The binder covers a surface of helices, strands and loops on the catalytic domain of palB, a calpain-like protease from Emericella nidulans. This surface mixes aromatic and aliphatic side chains with charged groups and exposed backbone. The binder is a 63-residue miniprotein that meets it with strands and their connecting loops.

Target sequence: GFIFPPWKAEPSLTEFETGTNGDVLFTDKPDLHLSNLQRDIFAGWKRPHELLSGQVDDAGMPLNPVMTVSGNTDLVQDVLTDCSVVASLCATTSRSERGLDDTLLPIVYPCIHNSMKSDISPSGKYIFRFYFNGCFRKVVIDDRLPSSKTSRSLYMIDRNHRNFMWPALVEKAYLKLRGGYEFPGSNSGTDLWVLTGWIPEQVFLHSDEVTADQIWSDLFKSFHSGDVLLTIGTGKLTEREQKELGLVSEHDYAILDMKELKGRRQFLIKNPWAGTDAVYPALFADPGPFPNSPFLSPGTFWMDCEMVLQNFENLYLNWNP

Starting binder sequence: MEDSVFVVHYKSKFSGKDRVFIFLYINEKIKGIDIPAKDFTDELLEELKKLSGGRVTETPYKF

Computed backbone of the complex, before any changes:
Amino acid sequence: GFIFPPWKAEPSLTEFETGTNGDVLFTDKPDLHLSNLQRDIFAGWKRPHELLSGQVDDAGMPLNPVMTVSGNTDLVQDVLTDCSVVASLCATTSRSERGLDDTLLPIVYPCIHNSMKSDISPSGKYIFRFYFNGCFRKVVIDDRLPSSKTSRSLYMIDRNHRNFMWPALVEKAYLKLRGGYEFPGSNSGTDLWVLTGWIPEQVFLHSDEVTADQIWSDLFKSFHSGDVLLTIGTGKLTEREQKELGLVSEHDYAILDMKELKGRRQFLIKNPWAGTDAVYPALFADPGPFPNSPFLSPGTFWMDCEMVLQNFENLYLNWNP
Amino acid sequence: MEDSVFVVHYKSKFSGKDRVFIFLYINEKIKGIDIPAKDFTDELLEELKKLSGGRVTETPYKF
């Protein structure tokens, strides 16, 4: 098994250097496991430069890999089962994008000098700081990602910034801890504990003790002050329920926002799956005071608090320690 | 890495009640369990110690 030692000190920049001619790249061993389904489309481990080769932006300029973390983030999974991980990162990036200054992403090295902003590693070596077993711990990866024979992706992407590599690399580091790319997901509360150190609490939404008024009044202030991260999961849904509600069975979603206007209390919810641009039933088509806009990513929608309690099973709260 | 358990005592800002989060790293697998504090008994703590070879850490995080 892998060794994840306690975090002791900031890594030296020399850990990220190449050889004299730039031809000695870091290779981590052993390679992470893939499922049979993933192996069917797997085309080899490739570094970001290779993965982006020949791709261009909307202006026709070559796409080069970067570790930039910026706004308008749209993280999605494709041929992966780690919805809890993707939803968790959607929730943390949304917190930053609402104007809260703390970045709740794992610290990753190398960093730009005198900054906590990540940078591209010349050797492809990256060192992540995760929180588990009572302390921060060192997780080392190389930047080789599983390439696909098809247009399907075997790693997490930002649909708005295909050359931002941090989502795929944070995912790889966390999946190394969880046993590889075949990781079936878990609850997002536990994932966020490891990624952020924030304390998970699980609320069963169908409990007789839980009401829409309680959920809203107890969480609204904490959410907007940045003291809680929210994710939410469906239980078992029939095929008919999934179609009528536009929801996925046994699946984790991110809560990106909470807003109230004119007596309507709504959560902004995101499905982390790629291709979730389905038309929602009329129940969810009511725009309320915060209507969907052309700037919302596919799979993102507003839902009334009462409907959230009816249609989801578990709310995951991660509290600022 | 050796098997271990990390226990967080906290007060829920949602319910106002005392709760315990238990993070298990056992046989290279991670599991998180959230329970009411009243269910974190001496018997459970002893079971967690046996499971982890005595490597149980408790932290008094408070909101």

All structures and effects on binding described here are computed, and none has been tested by experiment. Each round alters the current lead, the best design so far.

## Round 1: positions 6 and 60

The binder's phenylalanine 6 changes to glutamate, and proline 60 to threonine. Phe6, in the first strand, rests against target Gly134 and Trp193, while Pro60, in the fourth, makes no lasting contact.

The predicted binding outlook is positive, and the pair forms the current lead. Glu6 hydrogen bonds to target Tyr131 and the backbone of Gly134, and binder Phe23 gains contact with target Thr190. Thr60 stays off the target. Glutamate may suit the polar groups nearby, and threonine generally fits a strand better than proline, but neither substitution can be credited alone.

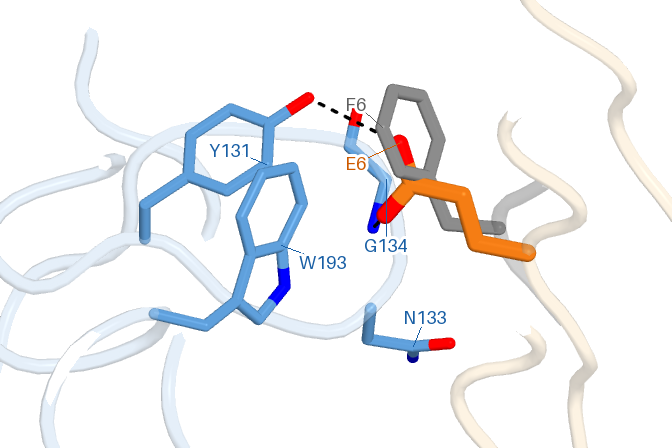
Phenylalanine 6 to glutamate near Tyr131, Asn133, Gly134 and Trp193, with the old side chain gray, the new one orange and target residues blue. Throughout, dashed lines are the polar contacts of just the one model drawn; only those that persist from model to model count as bonds in the text.

## Round 2: position 14

The substitution is phenylalanine 14 to leucine. From a binder loop, Phe14 reaches target Val203, Gln214, Ile215, Asp218, Leu219, Leu317 and Trp319.

The model expects binding to fall sharply, so the lead stands. Leu14 retains only Asp218, Leu219 and Leu317. Elsewhere, binder Met1 shifts its contacts and Glu6 loses its bond to target Tyr131. Leucine covers less of this largely hydrophobic patch, though the distant changes make it uncertain whether that alone explains the drop.

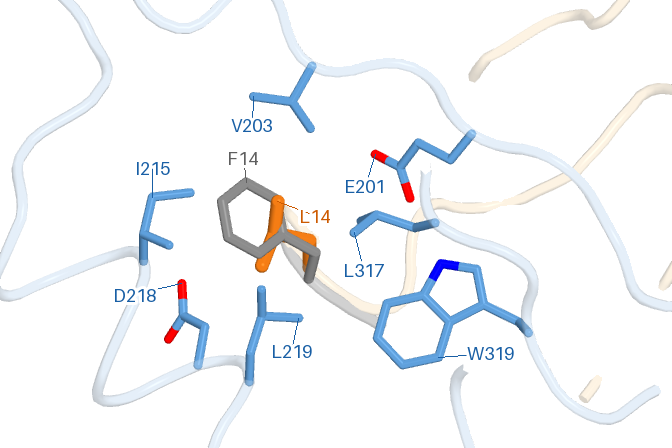
Phenylalanine 14 to leucine among target residues including Val203, Ile215, Leu219 and Leu317.

## Round 3: position 12

Here the binder's serine 12 changes to arginine. Ser12, in the first strand, hydrogen bonds to target Glu201.

Against the target, the arginine form is predicted to perform far worse than the current lead and is dropped. Arg12 makes a salt bridge with Glu201, but binder Phe14 loses target Leu219 and Leu317. The long side chain probably displaces the adjoining loop, a cost that the charge pair does not repay.

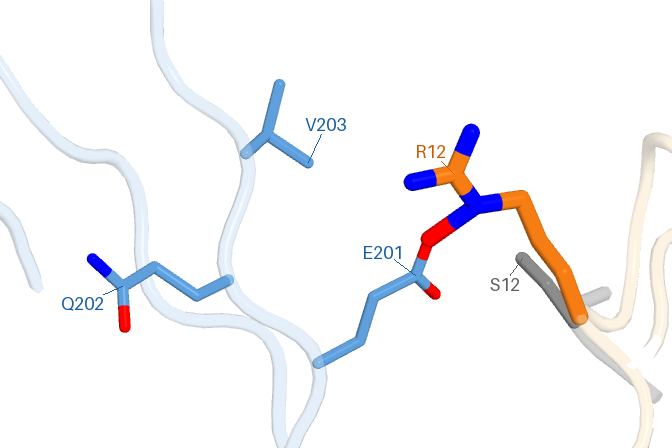
Serine 12 to arginine beside target Glu201, Gln202 and Val203.

## Round 4: position 28

This round tests glutamate 28 to leucine. Glu28 lies in a binder loop and only grazes target Gly1.

The modelled interaction with the target suffers, and Glu28 stays. Leu28 finds no stable partner, so it probably exposes a hydrophobic group without burying anything in return.

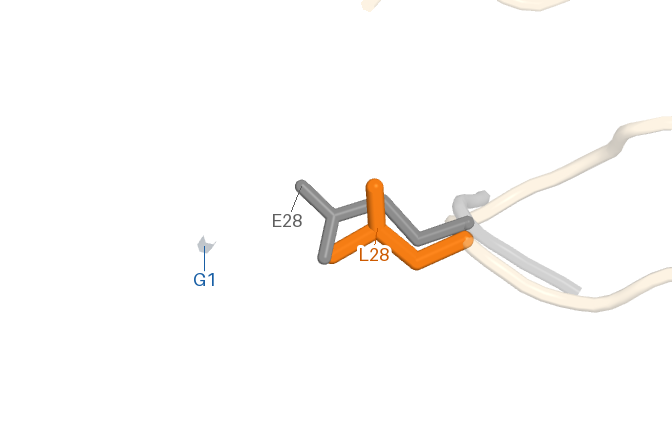
Glutamate 28 to leucine near target Gly1.

## Round 5: position 28

The next substitution is glutamate 28 to aspartate, which keeps the charge but shortens the binder side chain that brushes target Gly1.

The predicted outlook for binding is negative, leaving the lead unchanged. Asp28 lightly contacts target Gly1 and Leu177, and binder Tyr25 gains target Phe132. These contacts do not explain the decline.

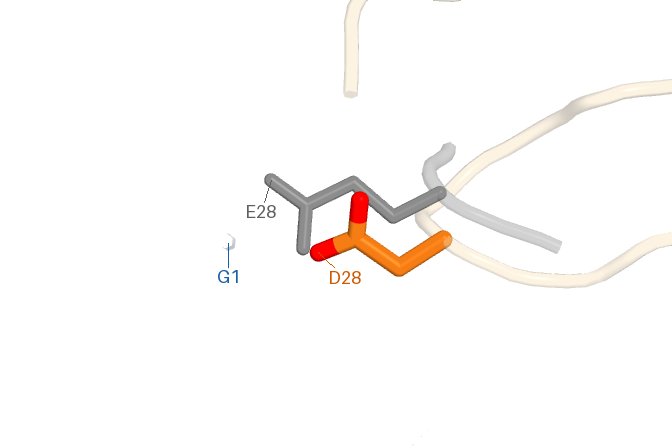
Glutamate 28 to aspartate near target Gly1.

## Round 6: positions 6 and 28

The binder's glutamate 6 changes to methionine, and glutamate 28 to isoleucine. Glu6 hydrogen bonds to target Tyr131 and Gly134, while Glu28 skims Gly1.

For this pair, the model expects a steep fall in binding, and neither substitution is kept. Met6 lies against target Tyr131, Gly134 and Trp193 without the hydrogen bonds, and Ile28 has no regular contact. Losing those bonds may matter, but the similar leucine at position 28 was already unfavorable, so the cost cannot be divided between the sites.

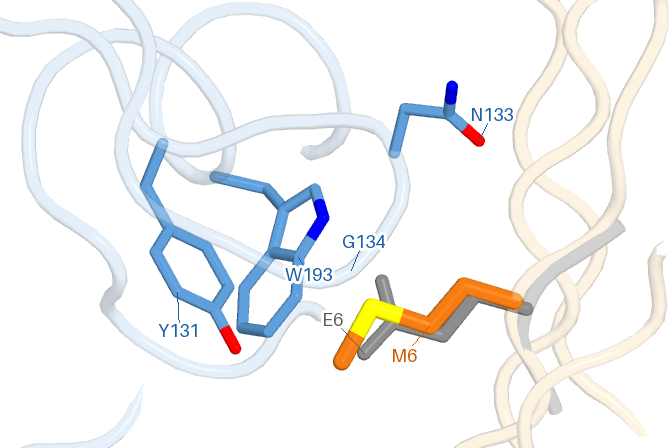
Glutamate 6 to methionine near target Tyr131, Asn133, Gly134 and Trp193.

## Round 7: positions 10 and 12

This round combines tyrosine 10 to phenylalanine with serine 12 to valine. Binder Tyr10 contacts target Ile199 and Glu201 and hydrogen bonds to the backbone of Pro200, while Ser12 bonds to Glu201.

The variant's predicted performance is far below that of the current lead, which is retained. The model cannot place it reliably on the target, so its contacts are unknown. Each substitution removes a hydroxyl group, suggesting that one or both help to position the first strand.

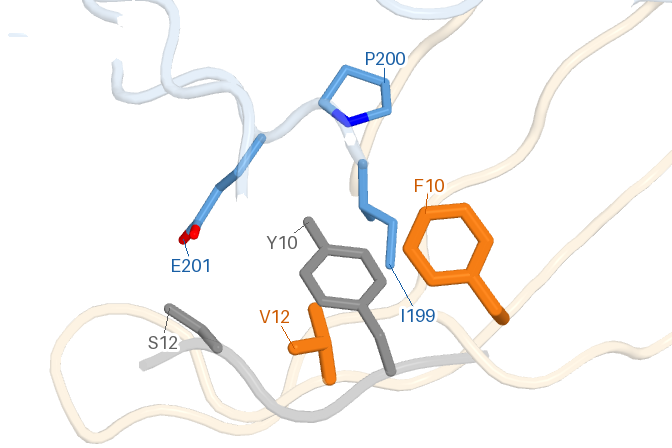
Tyrosine 10 to phenylalanine and serine 12 to valine, overlaid on the earlier design's pose beside target Ile199, Pro200 and Glu201.

## Round 8: position 21

The substitution is phenylalanine 21 to isoleucine. Phe21, in the binder's second strand, lies against target Trp193 and Pro200.

The computed interaction suffers badly, and Phe21 remains. Ile21 keeps Pro200 but misses Trp193, while binder Phe23 shifts toward Pro200 and away from target Phe132 and Val194. The smaller, branched side chain apparently cannot replace the ring against the tryptophan, and the neighboring packing rearranges.

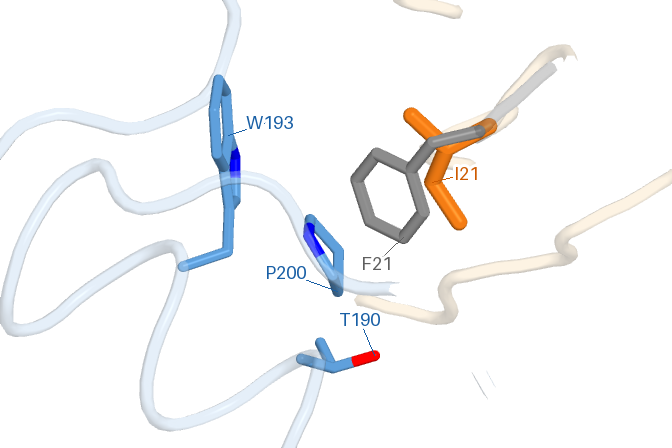
Phenylalanine 21 to isoleucine near target Thr190, Trp193 and Pro200.

## Round 9: position 31

Here lysine 31 changes to alanine. Lys31, in the binder's third strand, has no persistent contact with the target.

The binding outlook is predicted to be positive, and Ala31 joins the current lead. It makes only a glancing contact with target Thr190, too little to explain the gain. Removing a long, charged side chain with no partner may ease the approach to the target.

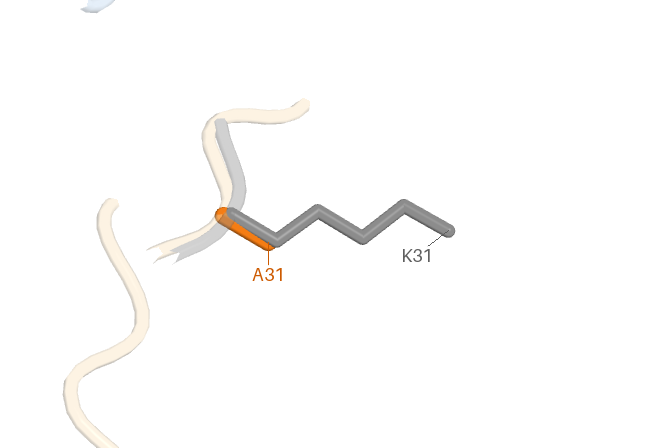
Lysine 31 to alanine, with no target residue close enough to be drawn.

## Round 10: positions 23 and 30

The binder's phenylalanine 23 changes to tyrosine, and isoleucine 30 to tryptophan. Phe23 sits among target Phe132, Thr190, Trp193 and Val194. Ile30 contacts target Leu177 and Arg178, with a backbone hydrogen bond to the latter.

The model expects binding to fall substantially, so both are set aside. Tyr23 keeps the same neighbors, whereas Trp30 reaches target Phe132, Tyr174 and Val194 but loses Leu177 and the backbone bond. The bulky indole may push the strand out of position, or the new hydroxyl may be poorly accommodated in nonpolar surroundings.

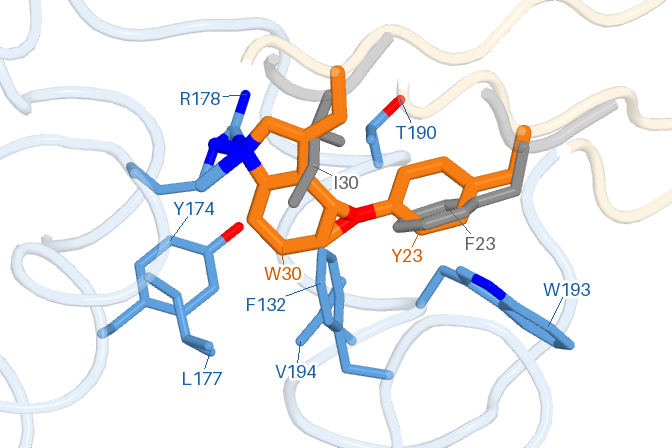
Phenylalanine 23 to tyrosine and isoleucine 30 to tryptophan among target residues including Phe132, Leu177, Arg178 and Trp193.

## Round 11: position 61

This round tests tyrosine 61 to histidine. In the current lead, Tyr61 of the fourth strand rests on target Ile199 and Pro321.

The histidine form is predicted to outperform the current lead and replaces it. His61 keeps both neighbors. Binder Lys17 gains a salt bridge with target Glu209 and Phe23 reaches target Asn133, although Glu6 loses its bond to target Tyr131. The smaller ring may let the binder settle differently, with the benefit arising elsewhere.

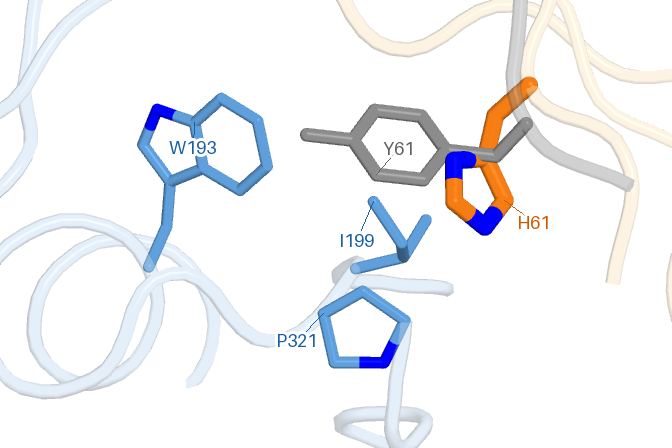
Tyrosine 61 to histidine near target Trp193, Ile199 and Pro321.

## Round 12: position 28

Glutamate 28 to aspartate is now tested in a lead carrying Ala31 and His61. Here binder Glu28 brushes target Gly1, Phe2 and Leu177.

The modelled interaction is essentially unaffected, and the lead stands. Asp28 still skims Gly1 and Leu177. Binder Glu6 regains its bond to target Tyr131, while Phe23 loses target Asn133, among other small shifts. The contrast with round 5 suggests that the effect of side-chain length here depends on the rest of the binder.

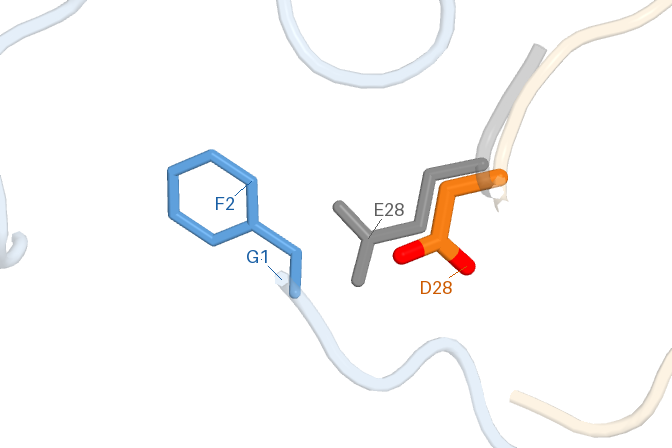
Glutamate 28 to aspartate near target Gly1 and Phe2.

## Round 13: position 12

The substitution is serine 12 to tyrosine, placing a ring where the binder's small hydroxyl side chain bonds to target Glu201.

The predicted binding outlook is strongly negative, and Ser12 stays. Tyr12 leans against Glu201, which now hydrogen bonds to binder Phe14 and Ser15 but loses its contact with Tyr10 and its salt bridge with Arg19. As with arginine, a large side chain seems to disturb the arrangement around this position.

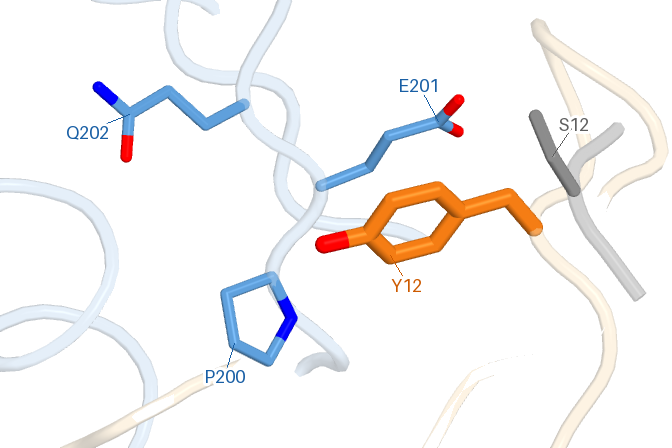
Serine 12 to tyrosine beside target Pro200, Glu201 and Gln202.

## Round 14: position 14

Phenylalanine 14 to leucine is tested in the lead carrying Ala31 and His61. Binder Phe14 contacts target Val203, Gln214, Ile215, Asp218, Leu219 and Leu317.

The model expects binding to hold, and without a gain the lead keeps Phe14. Leu14 again contacts only Asp218, Leu219 and Leu317, so the lost coverage cannot by itself account for round 2. The intervening substitutions may make the binder less dependent on this ring.

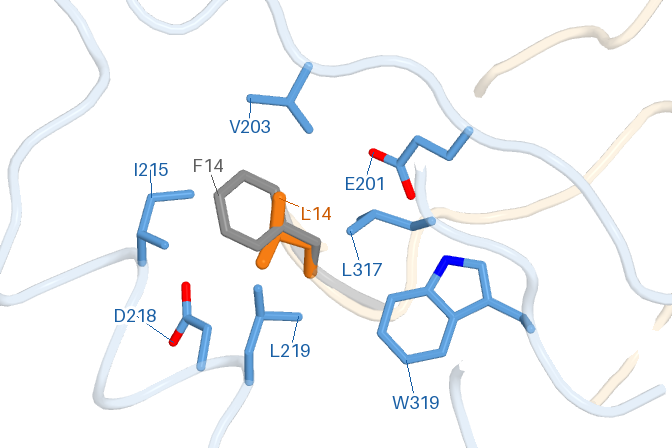
Phenylalanine 14 to leucine among target residues including Val203, Ile215, Leu219 and Leu317.

## What the target favors

The best design carries phenylalanine 6 to glutamate, lysine 31 to alanine, proline 60 to threonine and tyrosine 61 to histidine. It is predicted to bind far better than the starting design, with a confidently modelled interface.

Final binder sequence: MEDSVEVVHYKSKFSGKDRVFIFLYINEKIAGIDIPAKDFTDELLEELKKLSGGRVTETTHKF

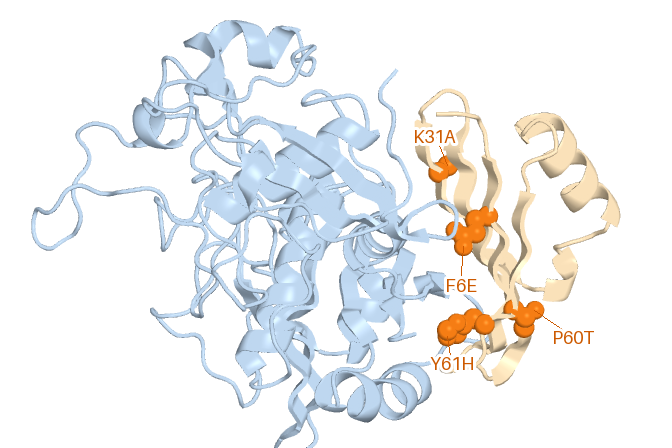
The final complex, with the target pale blue, the binder pale orange and side chains that differ from the start as orange spheres.

The predictions favor a hydrophobic center, with binder Phe21 and Phe23 against target Trp193 and Ile30 beside target Leu177 and Arg178. Position 14 needs further hydrophobic bulk near target Leu219 and Leu317, where phenylalanine is more dependable than leucine. Around target Pro200 and Glu201, they favor keeping the binder's polar network of Tyr10, a small Ser12 and Arg19. At the margins, they favor binder Glu6 together with Thr60, an acidic residue at 28, alanine at 31 and histidine at 61.

The modelled results argue against large side chains at binder position 12, isoleucine at 21 and hydrophobic residues at 28. They also discourage removing the hydroxyls at 10 and 12 together, or enlarging 23 and 30 together.